The target is UPF0033 domain-containing protein.

Target sequence: MDQSFNFPKQSPETAGKDISDKKGNVLDLKGTPCPINYVKAKLFLENLEAGDNLQIILDEGEPIKNVPESLKNDGHKILSIEKTGEFYKVTVKKG

Starting binder sequence: PKSVNDLTTADLLMAMGRIIDEEARRYGVSRRKEARIWMRAFRYFASGEPAPPMRAIRRALREQ

Here is the predicted structure of the unmutated complex.
């Protein structure tokens, strides 16, 4: 005749972080004209989860002037814009 | 799901048409006006020249 005296206590694990700390969604849109560059970025973001990041590579001129603004208007957040040589790297958080 | 890098010109045209149609329904735009805006946006694929950005297309849908 046995009785369950005690519900087992589980120690919390050591502070476990998600070890996939590198999430590199990168979309290279060099050479892609407006508005197709925006359409591709929008469709890529639709396949991501809210809060995910996307790095977009854009030409100077019309692309960098228009794509980030259009994505902001769609509800995404522009986290940074960095010039890299002749191109721009834009980091976007999916809204 | 297909990568955006695998999309054909036809796929991109259909996606752009979907975006314009969704915006037109949101703002109550007539089908005749939507068709005019569609034809203007389509010009980019035919000519390869710079074209109005999406914000200008949205504005045209919104105002008239």
């Amino acid at each position: 005749m046995d009785q369950s005296f005690n519900f087992p206590k589980q120690s919390p694990e050591t502070a476990g972080k998600d070890i996939s700390d590198k999430k590199g969604n990168v979309l290279d849109l060099k050479g892609t004209p407006c508005p197709i560059n925006y359409v591709k970025a929008k469709l890529f973001l639709e396949n991501l989860e809210a809060g995910d990041n996307l790095q977009i590579i854009l030409d100077e001129g019309e692309p960098i002037k228009n794509v980030p603004e259009s994505l902001k208007n769609d509800g995404h957040k522009i986290l940074s814009i960095e010039k890299t040589g002749e191109f721009y790297k834009v980091t976007v958080k999916k809204g | 799901p297909k990568s955006v890098n695998d999309l054909t010109t036809a796929d991109l045209l259909m996606a752009m048409g979907r975006i314009i149609d969704e915006e037109a329904r949101r703002y109550g735009v007539s089908r005749r006006k939507e068709a005019r805006i569609w034809m203007r946006a389509f010009r980019y694929f035919a000519s390869g020249e710079p074209a109005p950005p999406m914000r200008a297309i949205r504005r045209a849908l919104r105002e008239q």

All structures and binding outcomes here are predicted, not measured.

## Ser30Thr

What does Ser30Thr do in a loop of the starting binder?

Prediction: Computed binding is essentially unchanged, so the starting design stays. Threonine keeps the hydroxyl and adds a methyl group, but neither version can be placed reliably on the target.

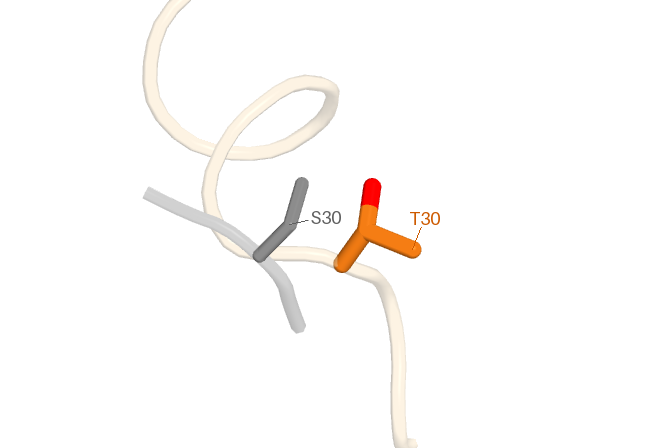
Ser30Thr, with the old side chain gray and the new one orange; target residues, blue in close-ups, are too distant to appear. Only one of the repeated predictions is pictured each time, with dashes for its possible hydrogen bonds; the text counts only contacts that most of the models share.

## Ala15Lys

How does the binder fare with Ala15Lys in its first helix?

Prediction: It scores below the starting design, and the swap is dropped. A long, positive side chain replaces a methyl group, but neither design has a dependable pose to explain the loss.

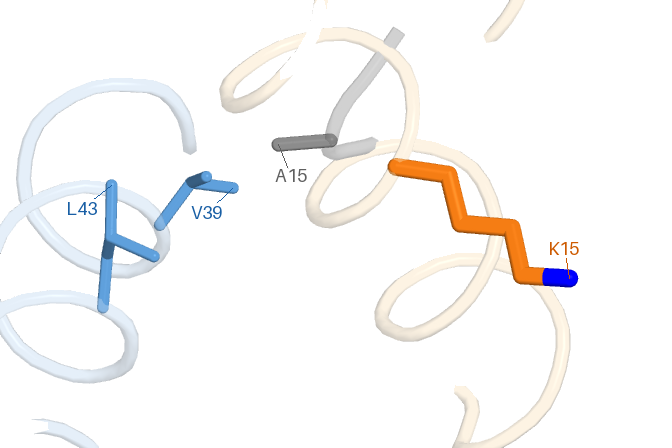
Ala15Lys beside target Val39 and Leu43.

## Glu23Lys

What follows from Glu23Lys, a charge reversal in the first helix?

Prediction: The swap is predicted to boost binding and is carried forward. The binder now adopts a definite pose, although Lys23 makes no consistent target contact. The change in charge may help indirectly.

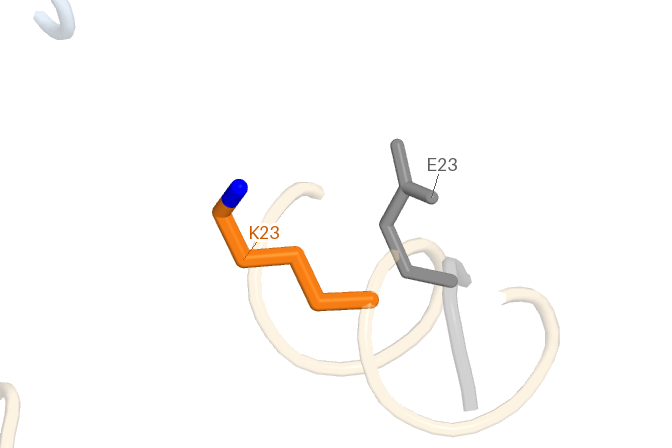
Glu23Lys, with no target residue near enough to draw.

## Ile19Trp

How does Ile19Trp, also in the first helix, compare with the best design so far?

Prediction: It is a poorer predicted binder, so Ile19 stays. Isoleucine rests against target Tyr38, Val39 and Lys42. Tryptophan loses Tyr38, adds target Leu43 and hydrogen-bonds to target Glu46. The binder shifts, gaining contacts elsewhere but losing others, including that of its Phe45 with target Pro33. The bulky ring probably cannot fit the earlier arrangement.

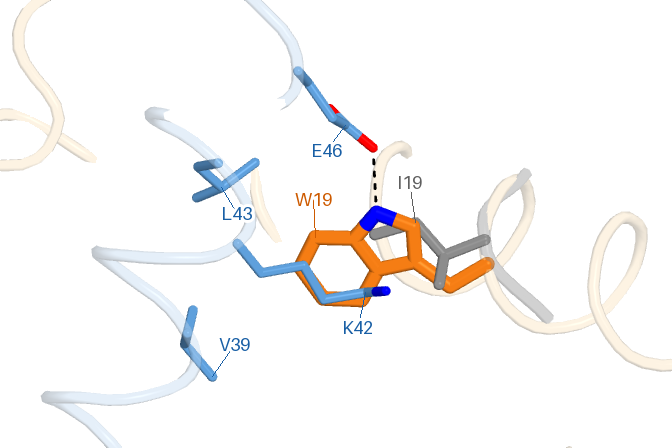
Ile19Trp with target Val39, Lys42, Leu43 and Glu46, the old binder overlaid on the new pose.

## Val4Ile

Does Val4Ile matter in the binder's N-terminal loop?

Prediction: Predicted affinity rises, and Ile4 is kept. Valine touches target Leu27, Lys40 and Phe44, whereas isoleucine touches only Leu27 here. A slightly larger hydrophobic side chain may suit this patch, but the contacts do not explain the gain.

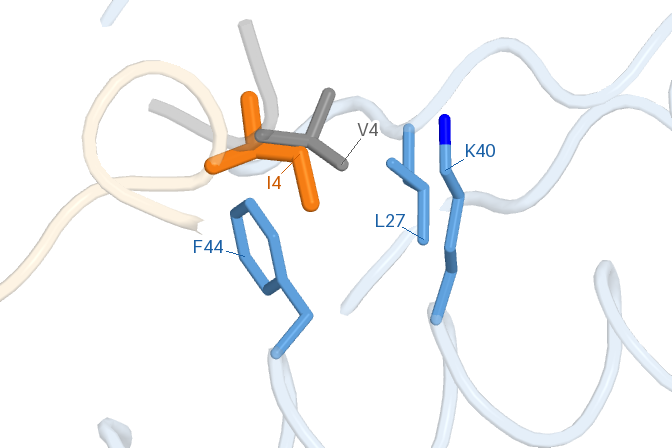
Val4Ile near target Leu27, Lys40 and Phe44.

## Ile4Tyr+Phe42Leu+Phe45Glu

What is the joint effect of Ile4Tyr+Phe42Leu+Phe45Glu?

Prediction: The combination is computed to be highly unfavorable and is discarded. Beforehand, the binder's Ile4 meets target Leu27. In its second helix, Phe42 and Phe45 share target Ile36, with Phe45 also reaching target Thr32, Pro33 and Lys40. Afterward, no reliable pose remains. A charged glutamate on this largely nonpolar surface may be costly, but no single swap can be blamed.

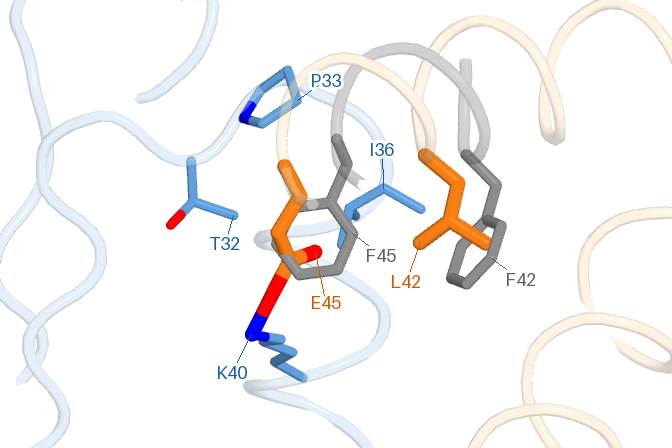
Phe42Leu and Phe45Glu with target Thr32, Pro33, Ile36 and Lys40.

## Pro52Asn

What happens with Pro52Asn, in the loop before the binder's third helix?

Prediction: Predicted affinity falls sharply, so proline stays. Pro52 has no lasting target contact, yet with asparagine the binder's placement becomes uncertain. Proline restricts the backbone and may hold this loop in a useful shape.

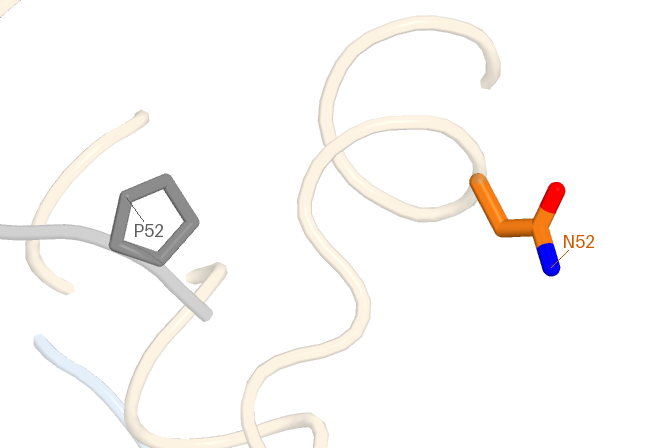
Pro52Asn overlaid on the earlier pose, with no target residue close enough to show.

## Phe45Thr

How does the second-helix swap Phe45Thr affect binding?

Prediction: It is predicted to diminish binding and is not kept. Of phenylalanine's target partners, Thr32, Pro33, Ile36 and Lys40, threonine retains only Pro33, while adding a hydrogen bond to the backbone of target Cys34. The binder moves, and its Glu22 forms a salt bridge with target Lys42. These polar gains apparently cannot replace the ring's broad packing.

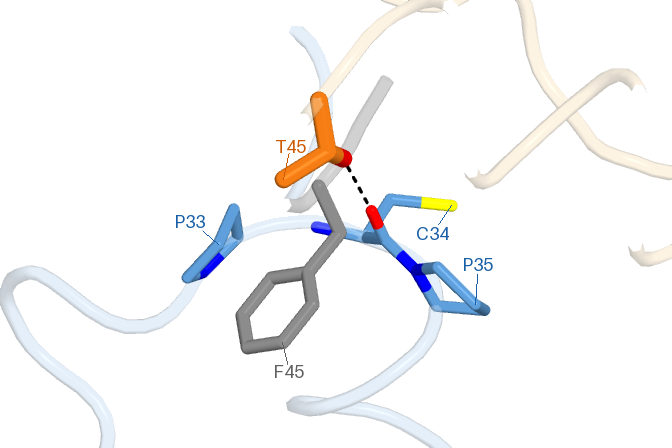
Phe45Thr with target Pro33, Cys34 and Pro35, the old binder overlaid on the new pose.

## Ala15Arg

Where does Ala15Arg leave the design?

Prediction: It scores far below the best design so far and is set aside. The binder's Ala15 sits against target Leu43, while arginine leaves no dependable pose. Together with the lysine result, this suggests that a long, charged side chain is ill suited to this close hydrophobic contact.

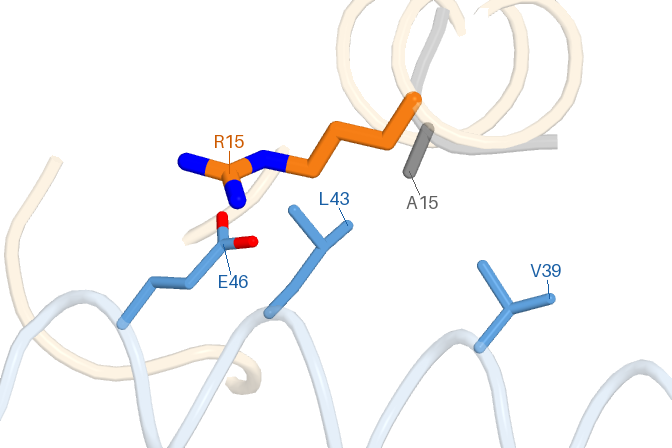
Ala15Arg overlaid on the earlier pose, with target Val39, Leu43 and Glu46.

## Ala51Gly

What comes of removing a loop methyl group with Ala51Gly?

Prediction: The swap is computed to be favorable and joins Glu23Lys and Val4Ile. Alanine touches target Pro33, whereas glycine has no stable partner, and the binder's Phe45 also loses target Thr32 and Lys40. Those losses do not account for the gain, though glycine may let the loop bend with less strain.

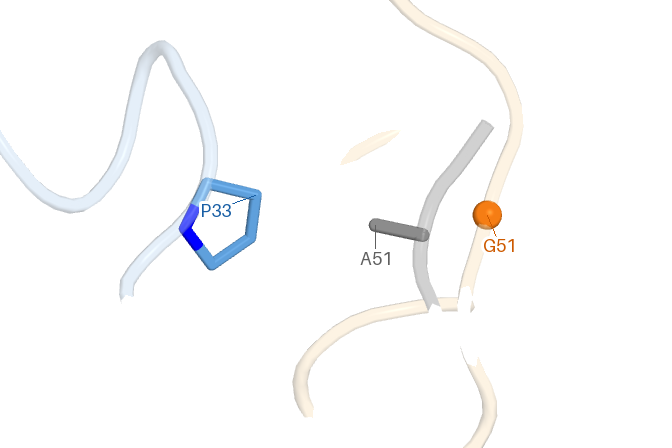
Ala51Gly next to target Pro33.

## Phe45Met

What if Phe45Met replaces the ring with a flexible hydrophobic chain?

Prediction: This is a much poorer predicted binder, and Phe45 remains. Phenylalanine lies against target Pro33 and Ile36, but the methionine design has no clear placement. With threonine also unfavorable, the site seems to prefer a flat, rigid ring.

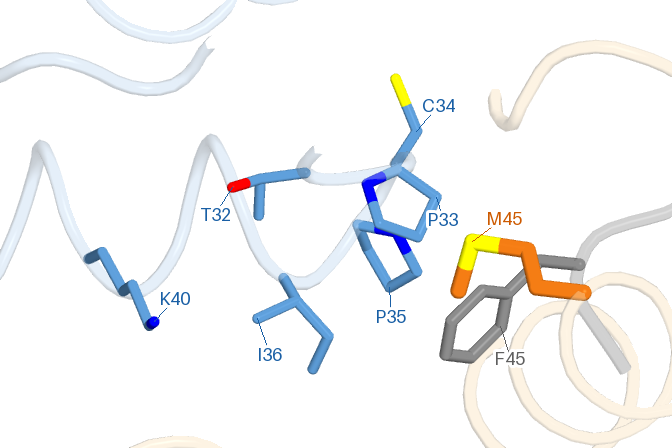
Phe45Met among target Thr32, Pro33, Cys34, Pro35, Ile36 and Lys40.

## Pro52Asn beside Gly51

How does Pro52Asn fare now that its binder neighbor is glycine?

Prediction: It again scores far below the best design so far and is dropped. Pro52 still lacks a consistent target partner, and asparagine again leaves the pose unresolved. That fits a role for proline in shaping the loop.

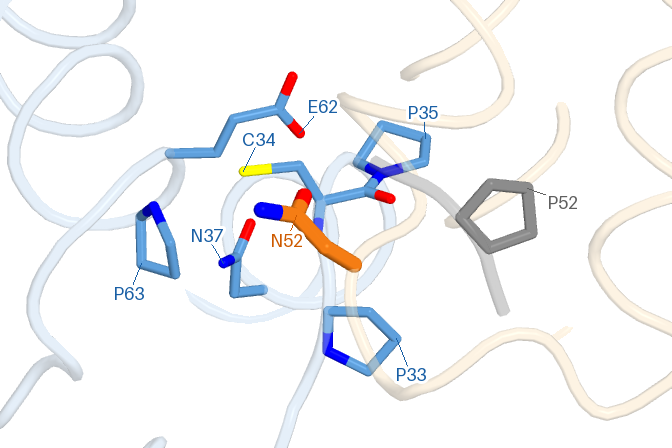
Pro52Asn overlaid on the earlier pose, with target Pro33, Cys34, Pro35, Asn37, Glu62 and Pro63.

## Ala15Val

What does the uncharged swap Ala15Val do in the first helix?

Prediction: Predicted affinity falls steeply, so alanine stays. Valine keeps the contact with target Leu43 and adds target Val39 and Lys42. However, the binder's Phe42, Pro53 and Met54 lose packing, and its Glu22 comes near the likewise negative target Asp74. Since lysine and arginine also lose out, size is a plausible common problem.

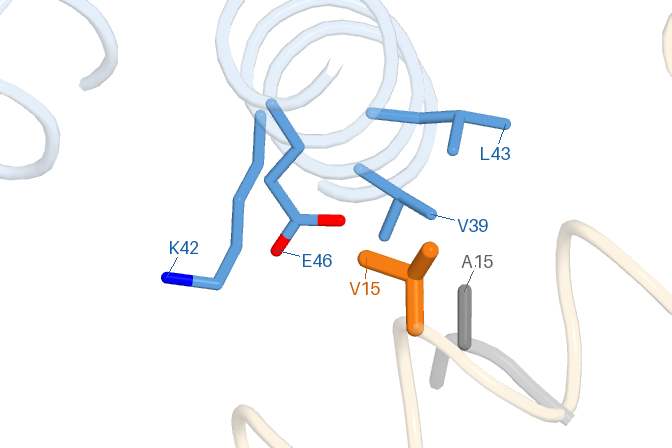
Ala15Val with target Val39, Lys42, Leu43 and Glu46.

## Ile4Val

What happens when Ile4Val restores the binder's original loop residue?

Prediction: The swap is predicted to diminish binding greatly, and Ile4 is retained. In the best design so far, isoleucine spans target Leu27, Lys40 and Phe44. Valine trades Leu27 for target Leu43 as the binder repositions. Binder Lys23 gains a salt bridge to target Asp74, but the backbone at binder Met54 and Arg55 loses hydrogen bonds to target Glu62. Isoleucine's extra reach may help seat the binder.

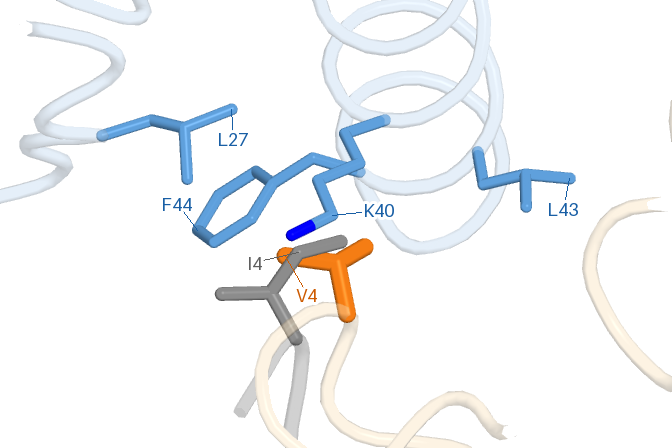
Ile4Val with target Leu27, Lys40, Leu43 and Phe44.

## Arg18Pro

How does the design respond to Arg18Pro in the first helix?

Prediction: The swap is computed to be strongly unfavorable and is rejected. Arg18 forms a salt bridge with target Glu46, despite lying near the positive target Lys42. With proline, no trustworthy pose emerges. Proline removes the charge and probably disrupts the helix, and either could contribute.

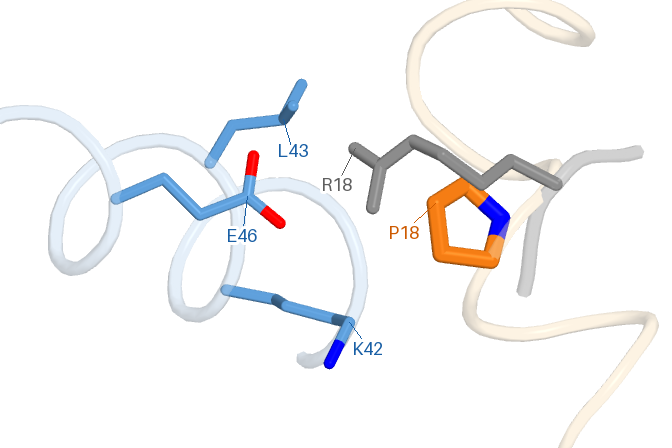
Arg18Pro overlaid on the earlier pose, with target Lys42, Leu43 and Glu46.

## Ala35Pro+Met54Val+Ala60Val

What results from Ala35Pro+Met54Val+Ala60Val, across the second and third helices?

Prediction: This is a better predicted binder, and all three swaps are kept. Binder positions 35 and 60 have no persistent target contact before or after. Met54 lies against target Cys34 and Pro35 and makes a backbone hydrogen bond to target Glu62, whereas Val54 only grazes target Asn73.

The pose changes: binder Lys23 gains a hydrogen bond to target Asn73 and a salt bridge to Asp74, binder Leu12 moves from target Lys40 to Ile36, and binder Ile4 leaves target Leu27. This rearrangement may explain the gain, but no swap can be credited alone.

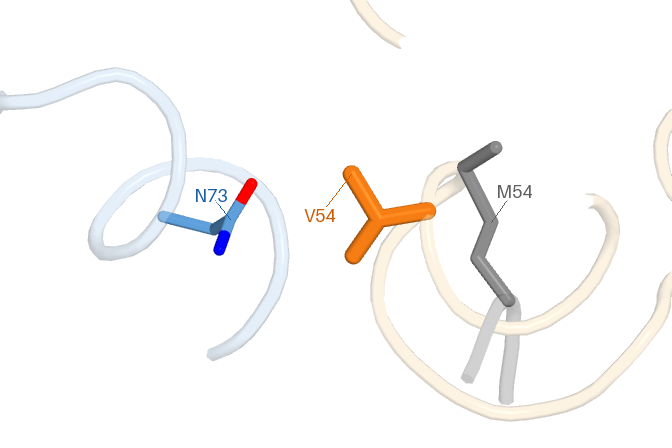
Met54Val near target Asn73, the old binder overlaid on the new pose.

## What does this target want from a binder?

The best design overall carries Val4Ile+Glu23Lys+Ala35Pro+Ala51Gly+Met54Val+Ala60Val. It is a far better predicted binder than the start, with a confidently modelled interface.

Final binder sequence: PKSINDLTTADLLMAMGRIIDEKARRYGVSRRKEPRIWMRAFRYFASGEPGPPVRAIRRVLREQ

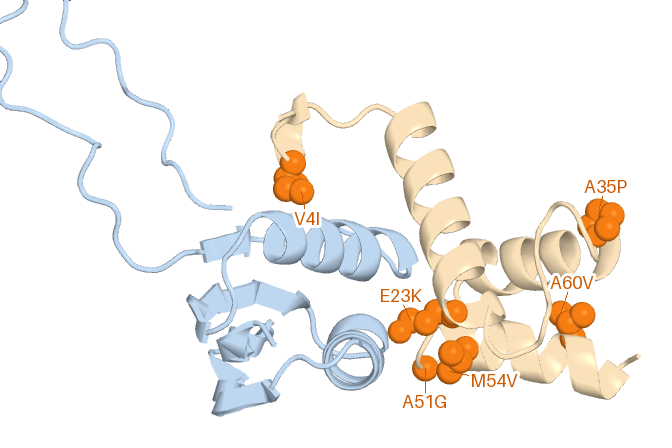
The final complex, with the target pale blue, the binder pale orange and side chains that differ from the start as orange spheres.

The predictions favor a closely fitted hydrophobic face against the target helix spanning Pro35 to Glu46. On the binder, that means isoleucine at 4 against target Lys40, Leu43 and Phe44, a small alanine at 15 against Leu43, isoleucine at 19 against Tyr38 and Lys42, and an aromatic ring at 45 against Pro35 and Tyr38. Binder Leu12 and Met16 cover target Ile36.

Complementary charges border this face: binder Arg18, Glu22, Lys23 and Arg55 pair with target Glu46, Lys42, Asp74 and Glu69, respectively. The predictions also favor glycine and proline at binder positions 51 and 52. In the final pose, the Gly51 backbone hydrogen-bonds to target Asn66 and Ser70, Pro52 rests on target Glu69, Ser70 and Asn73, and neighboring Pro53 meets target Tyr38.

They argue against larger residues at binder position 15, tryptophan at 19, valine at 4, proline at 18, asparagine at 52 and loss of the ring at 45, even where a swap adds contacts of its own.